The target is holo-[acyl-carrier protein] synthase from Bacillaceae.

Target sequence: MIMGIGIDITELERWHDNKVSRKVFTHSELQWCKGEPDKYAIIWSIKEAVVKALGTGFRNNITWRDIEVINYQNNYLVKLSENVMNTFKINYNRDVFWVNVTKTNDMVLAQVIWERY

Starting nanobody, numbered sequentially along the chain: QVQLQESGGGLVQAGGSLRLSCAASGGTFLLKAMAWFRQAPGKAREFAAGINIPGGRTDYEDSVKGRFTISRDNAKNTMYLQMNSLKPEDTAVYYCAAGLNPISRGDWNPSKLDYWGKGTQVTVSS

Modelled complex:
């Protein structure tokens, strides 16, 4: 069953001179990005798309750092905090977050599908 | 990093049974699929049985269907292969494998799996 869908688009220009915030990016995400604007844009867009798929926005209990994006072998994977997992009753034995990223010269598009089996 | 450790291989007479285990450790939340592949001497590595972790759907290669049963203990992050009615043709090195995405029926091939164990020998004597 599809539980939610989220799509986000961000412009790469926004990220060229952006001061990186520890409120948004985890330590591991910052290490992966290493100052590269395209990577910050990708992580941001995935987090936005995940929040949209959850259908809640960033409300009182959920922050940007509750969603960690991991790049592994050209895949983007989503690691959710205990807070998010408990709030939405997410279990990795039944829940999948499908992530797709498309990048142009100007923009990043992130698409997230939350599927529950 | 994800690590896979097989155990339970050995020598068994035809008609006998074995149970293989694969313990997964290190970042196991990443895994969405696990499988057993086997490789007989001089042959390509072939799919035997697979399980998708979300939803628990199992798939089997035709020659083992009805004789082999794949299962997973989610709490232990351990996959099992119960092999019954073993035949000499089942003699192979059995590899545990795991992937980052669920795998469609008919699409179980080595290129879809991201992590591999060292393998465990199964020998079926006549």
């Amino acid at each position: 069953m599809i539980m939610g869908i989220g799509i986000d688009i961000t412009e790469l220009e926004r990220w060229h001179d952006n001061k990186v915030s520890r409120k948004v990016f985890t330590h591991s995400e910052l290490q992966w990005c290493k100052g590269e604007p395209d990577k910050y844009a990708i992580i941001w867009s995935i987090k936005e798309a995940v929040v949209k798929a959850l259908g809640t926005g960033f409300r009182n209990n959920i922050t940007w750092r509750d969603i960690e994006v991991i790049n592994y072998q050209n895949n983007y994977l989503v690691k959710l905090s205990e807070n998010v997992m408990n709030t939405f009753k997410i279990n990795y034995n039944r829940d999948v977050f499908w992530v797709n990223v498309t990048k142009t010269n100007d923009m990043v598009l992130a698409q997230v599908i939350w599927e529950r089996y | 990093q994800v690590q896979l450790q097989e155990s339970g291989g050995g020598l068994v007479q035809a008609g006998g049974s074995l149970r293989l285990s694969c313990a997964a450790s290190g970042g196991t939340f990443l895994l969405k699929a696990m499988a057993w592949f086997r490789q007989a001497p001089g042959k390509a590595r072939e799919f035997a049985a697979g399980i998708n972790i979300p939803g628990g759907r199992t798939d089997y290669e035709d020659s083992v269907k009805g004789r082999f049963t794949i299962s997973r203990d989610n709490a232990k992050n351990t996959m099992y292969l119960q092999m019954n009615s073993l035949k000499p043709e089942d003699t192979a090195v059995y590899y545990c494998a795991a992937g980052l995405n669920p795998i469609s029926r008919g699409d179980w091939n080595p290129s879809k799996l991201d992590y591999w164990g060292k393998g465990t020998q199964v020998t079926v004597s006549s």

All structures here are predictions, and every effect on binding is inferred from scoring those models, not from measurement.

Problem: What does K32Y+P54D, in the binder's CDR1 and CDR2, do to the starting design, our first template?

Solution: The modelled interface deteriorates. Lys32 originally rests against target Val96, and Pro54 against target Arg94 and Tyr117. The variant cannot be placed reliably, so its contacts are unknown and neither mutation can be singled out.

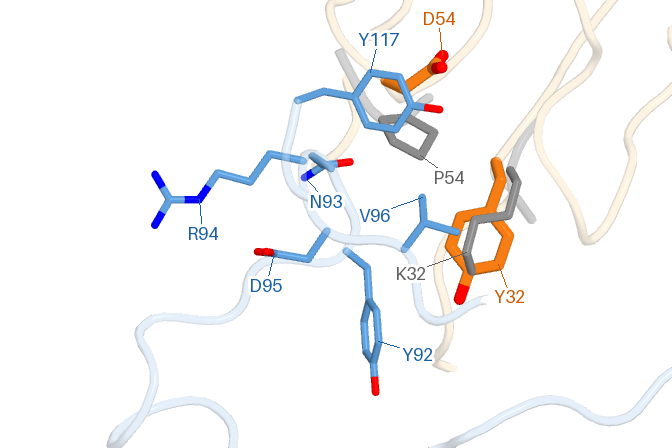
K32Y+P54D is overlaid on the template's pose near target Arg94, Val96 and Tyr117, with old side chains gray, new ones orange and target residues blue. Here and below, any dashes link polar atoms that lie close in one sampled model; the text counts only contacts that most of the models share.

Problem: How does I53S+P102F, in CDR2 and CDR3, fare?

Solution: Predicted affinity decreases. In the template, Ile53 meets target Asn93 and Pro102 lies on target Trp98. Serine offers less nonpolar surface and phenylalanine needs more room, but with no dependable pose, either explanation is conjecture.

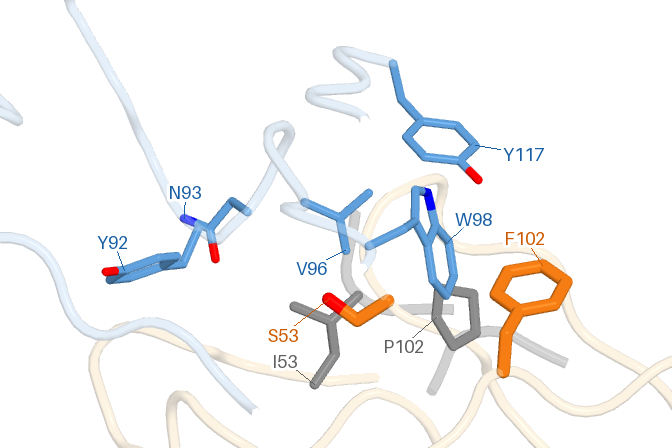
I53S+P102F is shown with target Asn93, Trp98 and Tyr117.

Problem: What follows from N101S in CDR3?

Solution: Predicted affinity is essentially unchanged, and the template stays. Asn101 only grazes target Asn75 and Trp98, and serine grazes just Trp98, so there seems little to lose here.

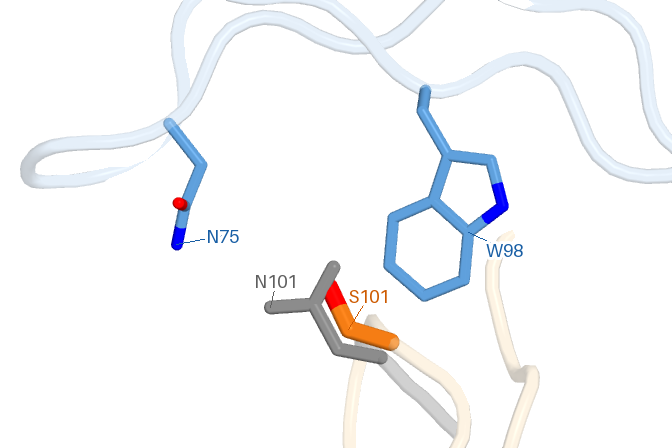
N101S appears beside target Asn75 and Trp98.

Problem: And P102I, one position along?

Solution: The modelled interface improves, making this variant the template. Isoleucine keeps proline's contact with target Trp98 and also reaches target Tyr117. Its branched hydrocarbon probably suits these aromatic neighbors.

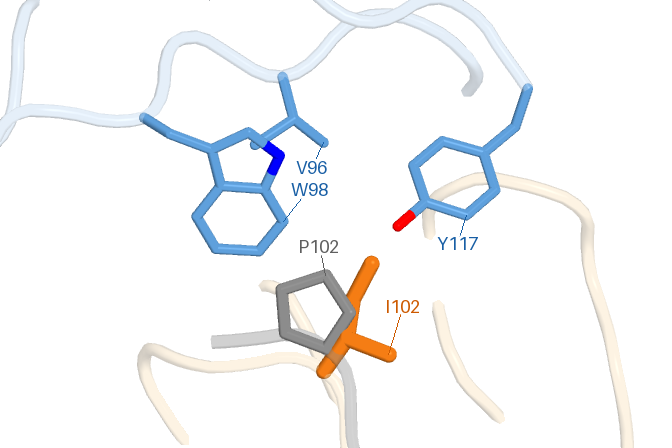
P102I is drawn with target Val96, Trp98 and Tyr117.

Problem: What happens with L30R+P54E+Y115W, one mutation in each CDR?

Solution: Predicted affinity decreases sharply. The template sets Leu30 on target Leu77, Pro54 on target Arg94, Val96 and Tyr117, and Tyr115 on target Tyr72. New charges may disrupt this packing, though no trustworthy pose emerges to confirm it.

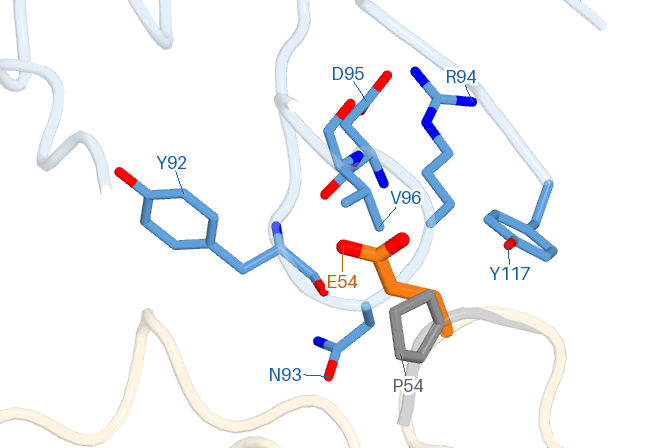
P54E, overlaid on the template's pose, is shown near target Arg94, Val96 and Tyr117.

Problem: How does CDR2 respond to I53H+P54Y?

Solution: The modelled interface deteriorates greatly. Aromatic rings replace Ile53, against target Asn93, and the compact Pro54, against target Arg94, Val96 and Tyr117. Crowding is plausible, but the variant's placement is too uncertain to tell.

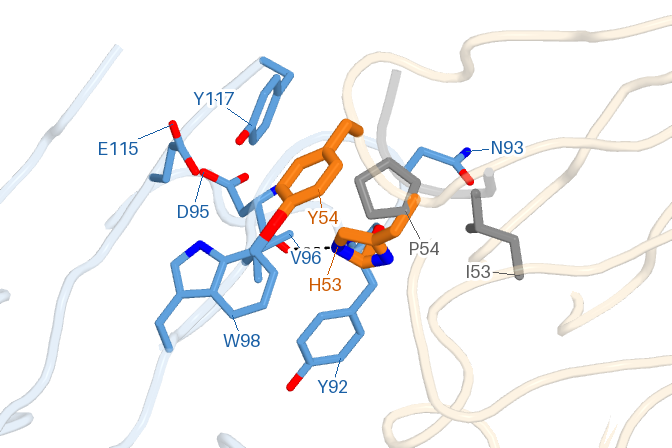
I53H+P54Y is shown among target Asn93, Val96 and Tyr117.

Problem: What about F29Y+L30I+I102N, across CDR1 and CDR3?

Solution: There is a large decrease in predicted affinity. In the template, Phe29 contacts target Ile70, Lys79 and Tyr92, Leu30 contacts target Leu77, and Ile102 contacts target Trp98 and Tyr117. Added polarity at 29 and 102 may be costly, although the model settles on no convincing arrangement.

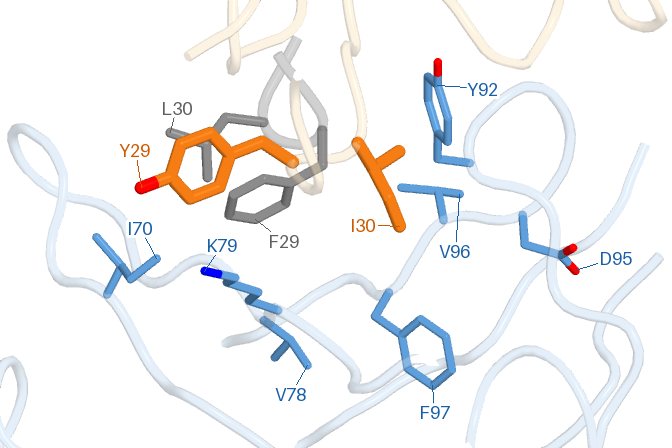
F29Y+L30I is drawn with target Ile70, Lys79 and Tyr92.

Problem: What does F29W+L30F do in CDR1?

Solution: Predicted affinity increases, and the pair enters the template. Trp29 retains target Ile70, Lys79 and Tyr92 while adding Leu77 and Val78. Phe30 keeps target Leu77 and adds Tyr72. Broader rings appear to cover these largely nonpolar target strands better, though their separate contributions are unknown.

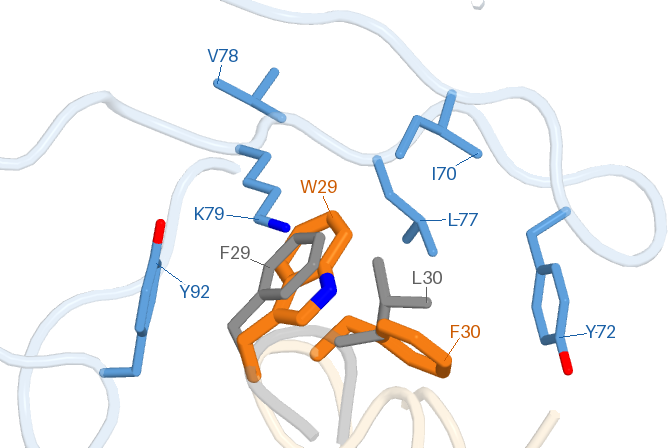
F29W+L30F is shown against target Ile70, Tyr72, Leu77, Val78, Lys79 and Tyr92.

Problem: What is the effect of G55Q in CDR2?

Solution: The modelled interface deteriorates severely. Gly55 forms a backbone-to-backbone hydrogen bond with target Asn93, whereas glutamine loses it and leans on target Tyr117. Glycine may allow a loop shape that a residue with a side chain cannot easily adopt.

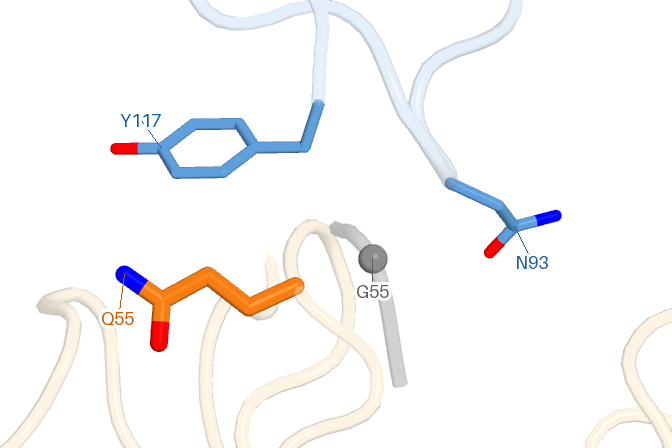
G55Q appears with target Asn93 and Tyr117.

Problem: How does W29D+K32I+D114L, in CDR1 and CDR3, compare?

Solution: Predicted affinity decreases. Asp29 gives up tryptophan's broad coverage and merely brushes target Lys79 and Tyr92, while binder Phe30 picks up target Ile70 and Lys79. Ile32 still meets target Val96, and position 114 remains marginal at target Gln73. Losing the large ring is the likeliest cause.

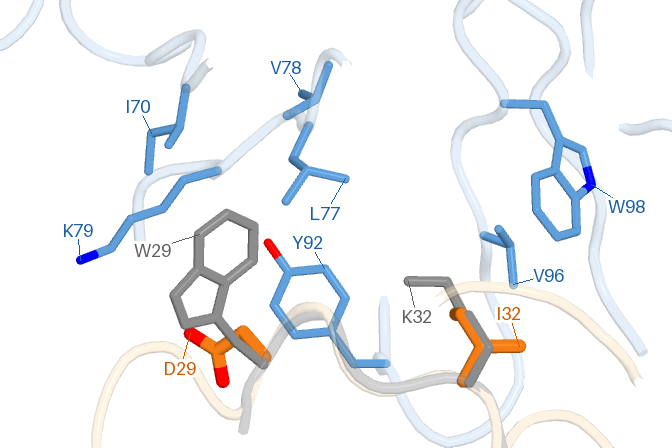
W29D+K32I is drawn with target Ile70, Lys79, Tyr92 and Val96.

Problem: What comes of P54S+Y115F, in CDR2 and CDR3?

Solution: The modelled interface deteriorates markedly. Ser54 keeps target Arg94 and Tyr117 and hydrogen-bonds to the target Tyr92 backbone, but leaves Val96. Binder Gly55 loses its bond to target Asn93. Phe115 still lies on target Tyr72 but lacks the hydroxyl to bond with it. Proline's rigidity may matter, although the mutations are not separated.

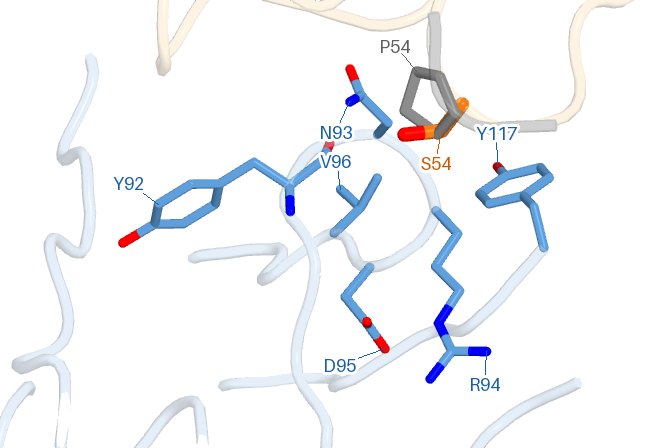
P54S is shown near target Tyr92, Arg94, Val96 and Tyr117.

Problem: What does I102R do in CDR3?

Solution: Predicted affinity decreases. Arginine touches the same target residues as isoleucine, Trp98 and Tyr117, so the contacts alone do not explain it. A long, charged side chain may be costly to shield from water here.

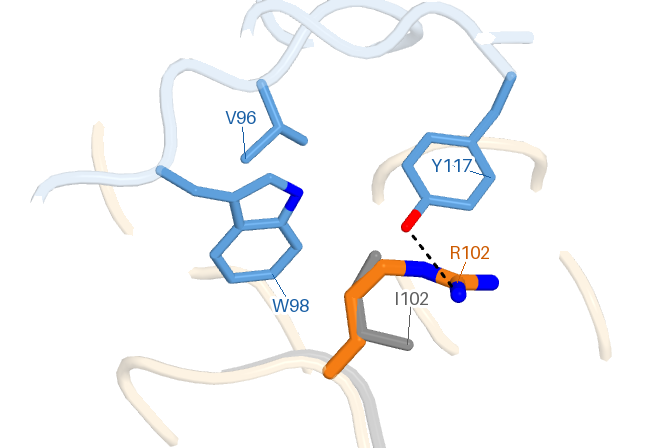
I102R appears beside target Val96, Trp98 and Tyr117.

Problem: How does F30V+I53L+N101R, spanning the three CDRs, fare?

Solution: A steep decrease in predicted affinity follows. Val30 still meets target Tyr72 and Leu77, and position 53 only skims target Asn93 before and after. Arg101 exchanges a faint touch on target Trp98 for a hydrogen bond to Asn75. No clear cause stands out, though valine offers less surface than phenylalanine.

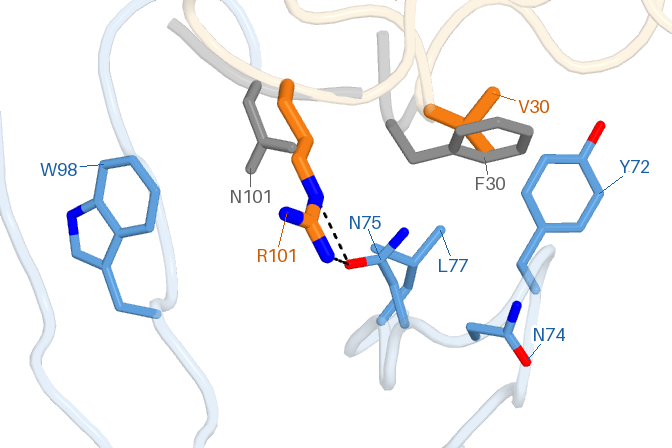
F30V+N101R is drawn with target Tyr72, Asn75, Leu77 and Trp98.

Problem: What about W29E+L100Y, in CDR1 and CDR3?

Solution: The modelled interface deteriorates. Like aspartate earlier, Glu29 hardly reaches target Lys79 and Tyr92, and binder Phe30 extends to target Ile70, Val78 and Lys79. Tyr100 meets target Tyr72, as leucine does. Despite the nearby target lysine, an acid seems a poor substitute for the ring.

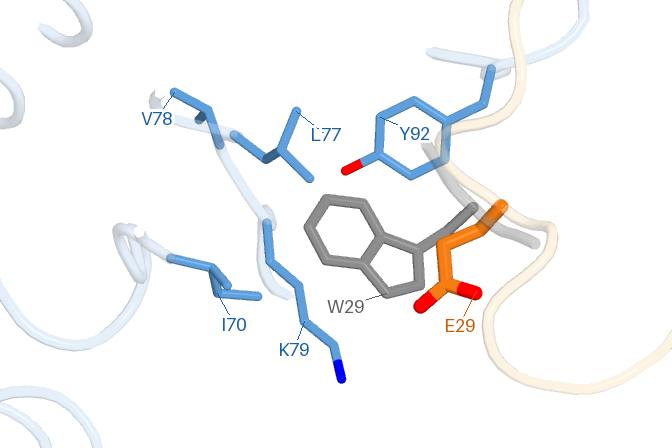
W29E is shown with target Ile70, Leu77, Val78, Lys79 and Tyr92.

Problem: What happens to CDR3 with N101S+I102P+D114F?

Solution: Predicted affinity increases, and this variant becomes the template. Ser101 now settles on target Trp98, Pro102 adds target Val96 to Trp98 and Tyr117, and Phe114 turns a glancing contact with target Gln73 into packing on Tyr72 and Gln73. Binder Lys32 gains hydrogen bonds to the target backbone at Tyr92 and Asp95. Meanwhile, binder Trp29 leaves target Leu77, and binder Gly55 and framework Arg72 lose their bonds to target Asn93. Earlier, Ser101 alone is neutral and proline trails isoleucine, which suggests that Phe114 or the combination is responsible.

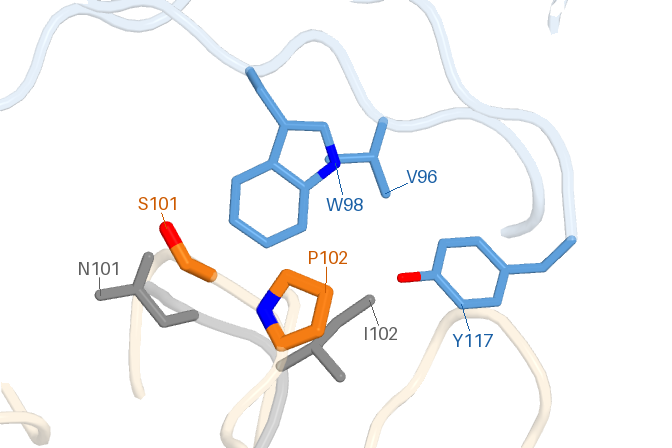
N101S+I102P is drawn against target Val96, Trp98 and Tyr117.

Problem: What does L100M+Y115Q do in the same loop?

Solution: The modelled interface improves, and both mutations are carried forward. Leu100 contacts target Asn75 in the template, while the flexible Met100 also reaches target Tyr72. Gln115 abandons tyrosine's packing and hydrogen bond with Tyr72, making no lasting contact. Binder Trp29 regains target Leu77 and Phe30 regains Tyr72, so closer packing around that ring may outweigh the lost bond.

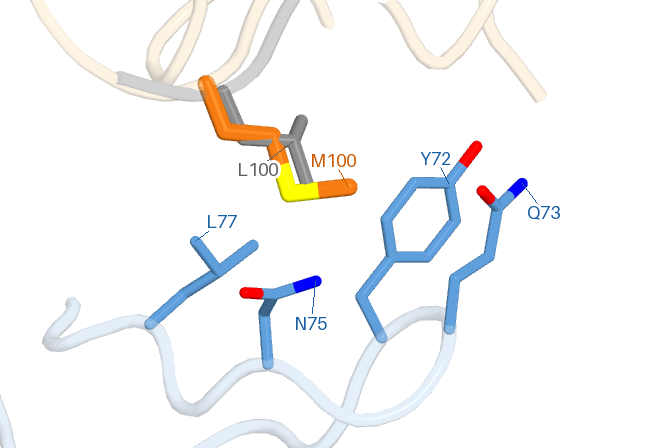
L100M appears with target Tyr72, Gln73, Asn75 and Leu77.

Problem: How does F30L+S101T+P102R, in CDR1 and CDR3, compare?

Solution: Predicted affinity decreases greatly. Leu30 keeps target Leu77 but loses Tyr72, and Thr101 leaves target Trp98. Arg102 packs and hydrogen-bonds with target Tyr117 but gives up Val96 and Trp98. Binder Lys32 loses its bonds to the target backbone and Pro54 leaves target Asn93, whose bond with binder Arg72 returns. The new hydrogen bonds apparently cannot offset such widespread losses.

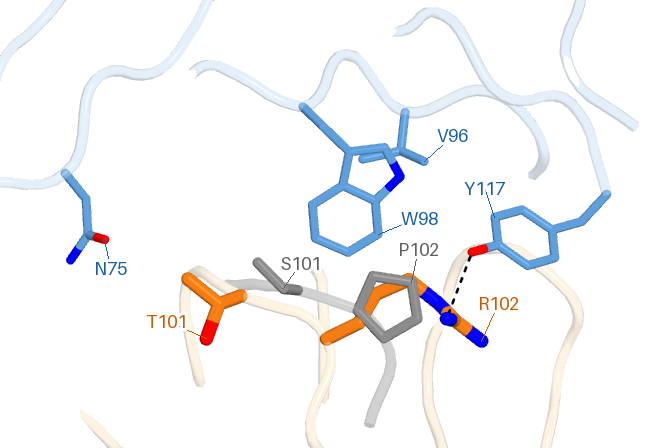
S101T+P102R is shown near target Val96, Trp98 and Tyr117.

Problem: What follows from K32S+P102L, in CDR1 and CDR3?

Solution: The modelled interface deteriorates sharply. Ser32, presumably too short, loses lysine's packing on target Val96 and its bonds to the target backbone at Tyr92 and Asp95. Leu102 keeps target Trp98 and Tyr117 but also leaves Val96. Binder Pro54 slips from target Asn93 and Ser101 from Trp98, while binder Arg72 again bonds to Asn93. The two mutations may share the cost.

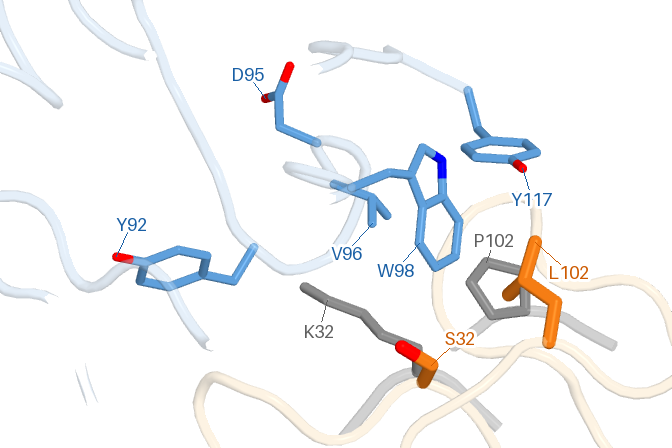
K32S+P102L is drawn with target Tyr92, Asp95, Val96, Trp98 and Tyr117.

The best design overall carries F29W+L30F+L100M+N101S+D114F+Y115Q, with a confidently modelled interface and a large increase in predicted affinity over the start.

Final sequence: QVQLQESGGGLVQAGGSLRLSCAASGGTWFLKAMAWFRQAPGKAREFAAGINIPGGRTDYEDSVKGRFTISRDNAKNTMYLQMNSLKPEDTAVYYCAAGMSPISRGDWNPSKLFQWGKGTQVTVSS

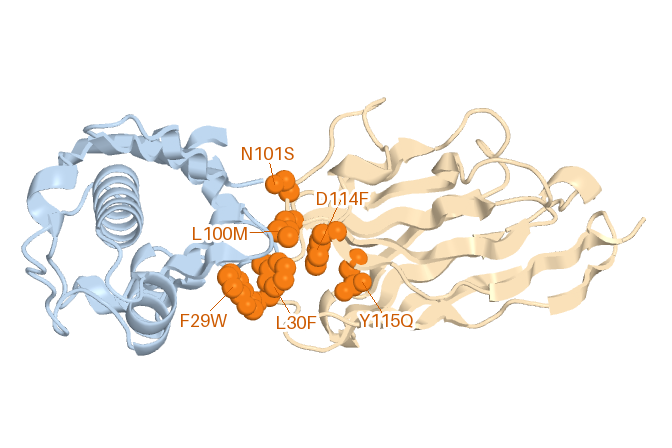
The whole final complex shows the target in pale blue, the binder in pale orange and side chains that differ from the start as orange spheres.

The predictions favor broad nonpolar coverage of this target's strands. Large aromatics suit CDR1, with Trp29 over target Ile70, Leu77, Val78, Lys79 and Tyr92, and Phe30 over target Tyr72 and Leu77. In CDR3, Met100 and Phe114 add hydrophobic packing around target Tyr72, and position 115 need not touch it. Target Trp98 is served by a small Ser101 and a compact, nonpolar residue at 102, either proline or isoleucine depending on context. Position 32 favors lysine, long enough to lie on target Val96 and bond to the nearby backbone. CDR2 does best unchanged, with Ile53, Pro54 and Gly55 beside the target's Asn93 loop and framework Asn74 also touching that residue.

The models argue against glutamine at 55 and arginine at 102. Less directly, since other mutations accompany them, they disfavor acids at 29, smaller residues at 30, serine at 32 and replacements for Pro54. They also caution against trading good packing for a new hydrogen bond.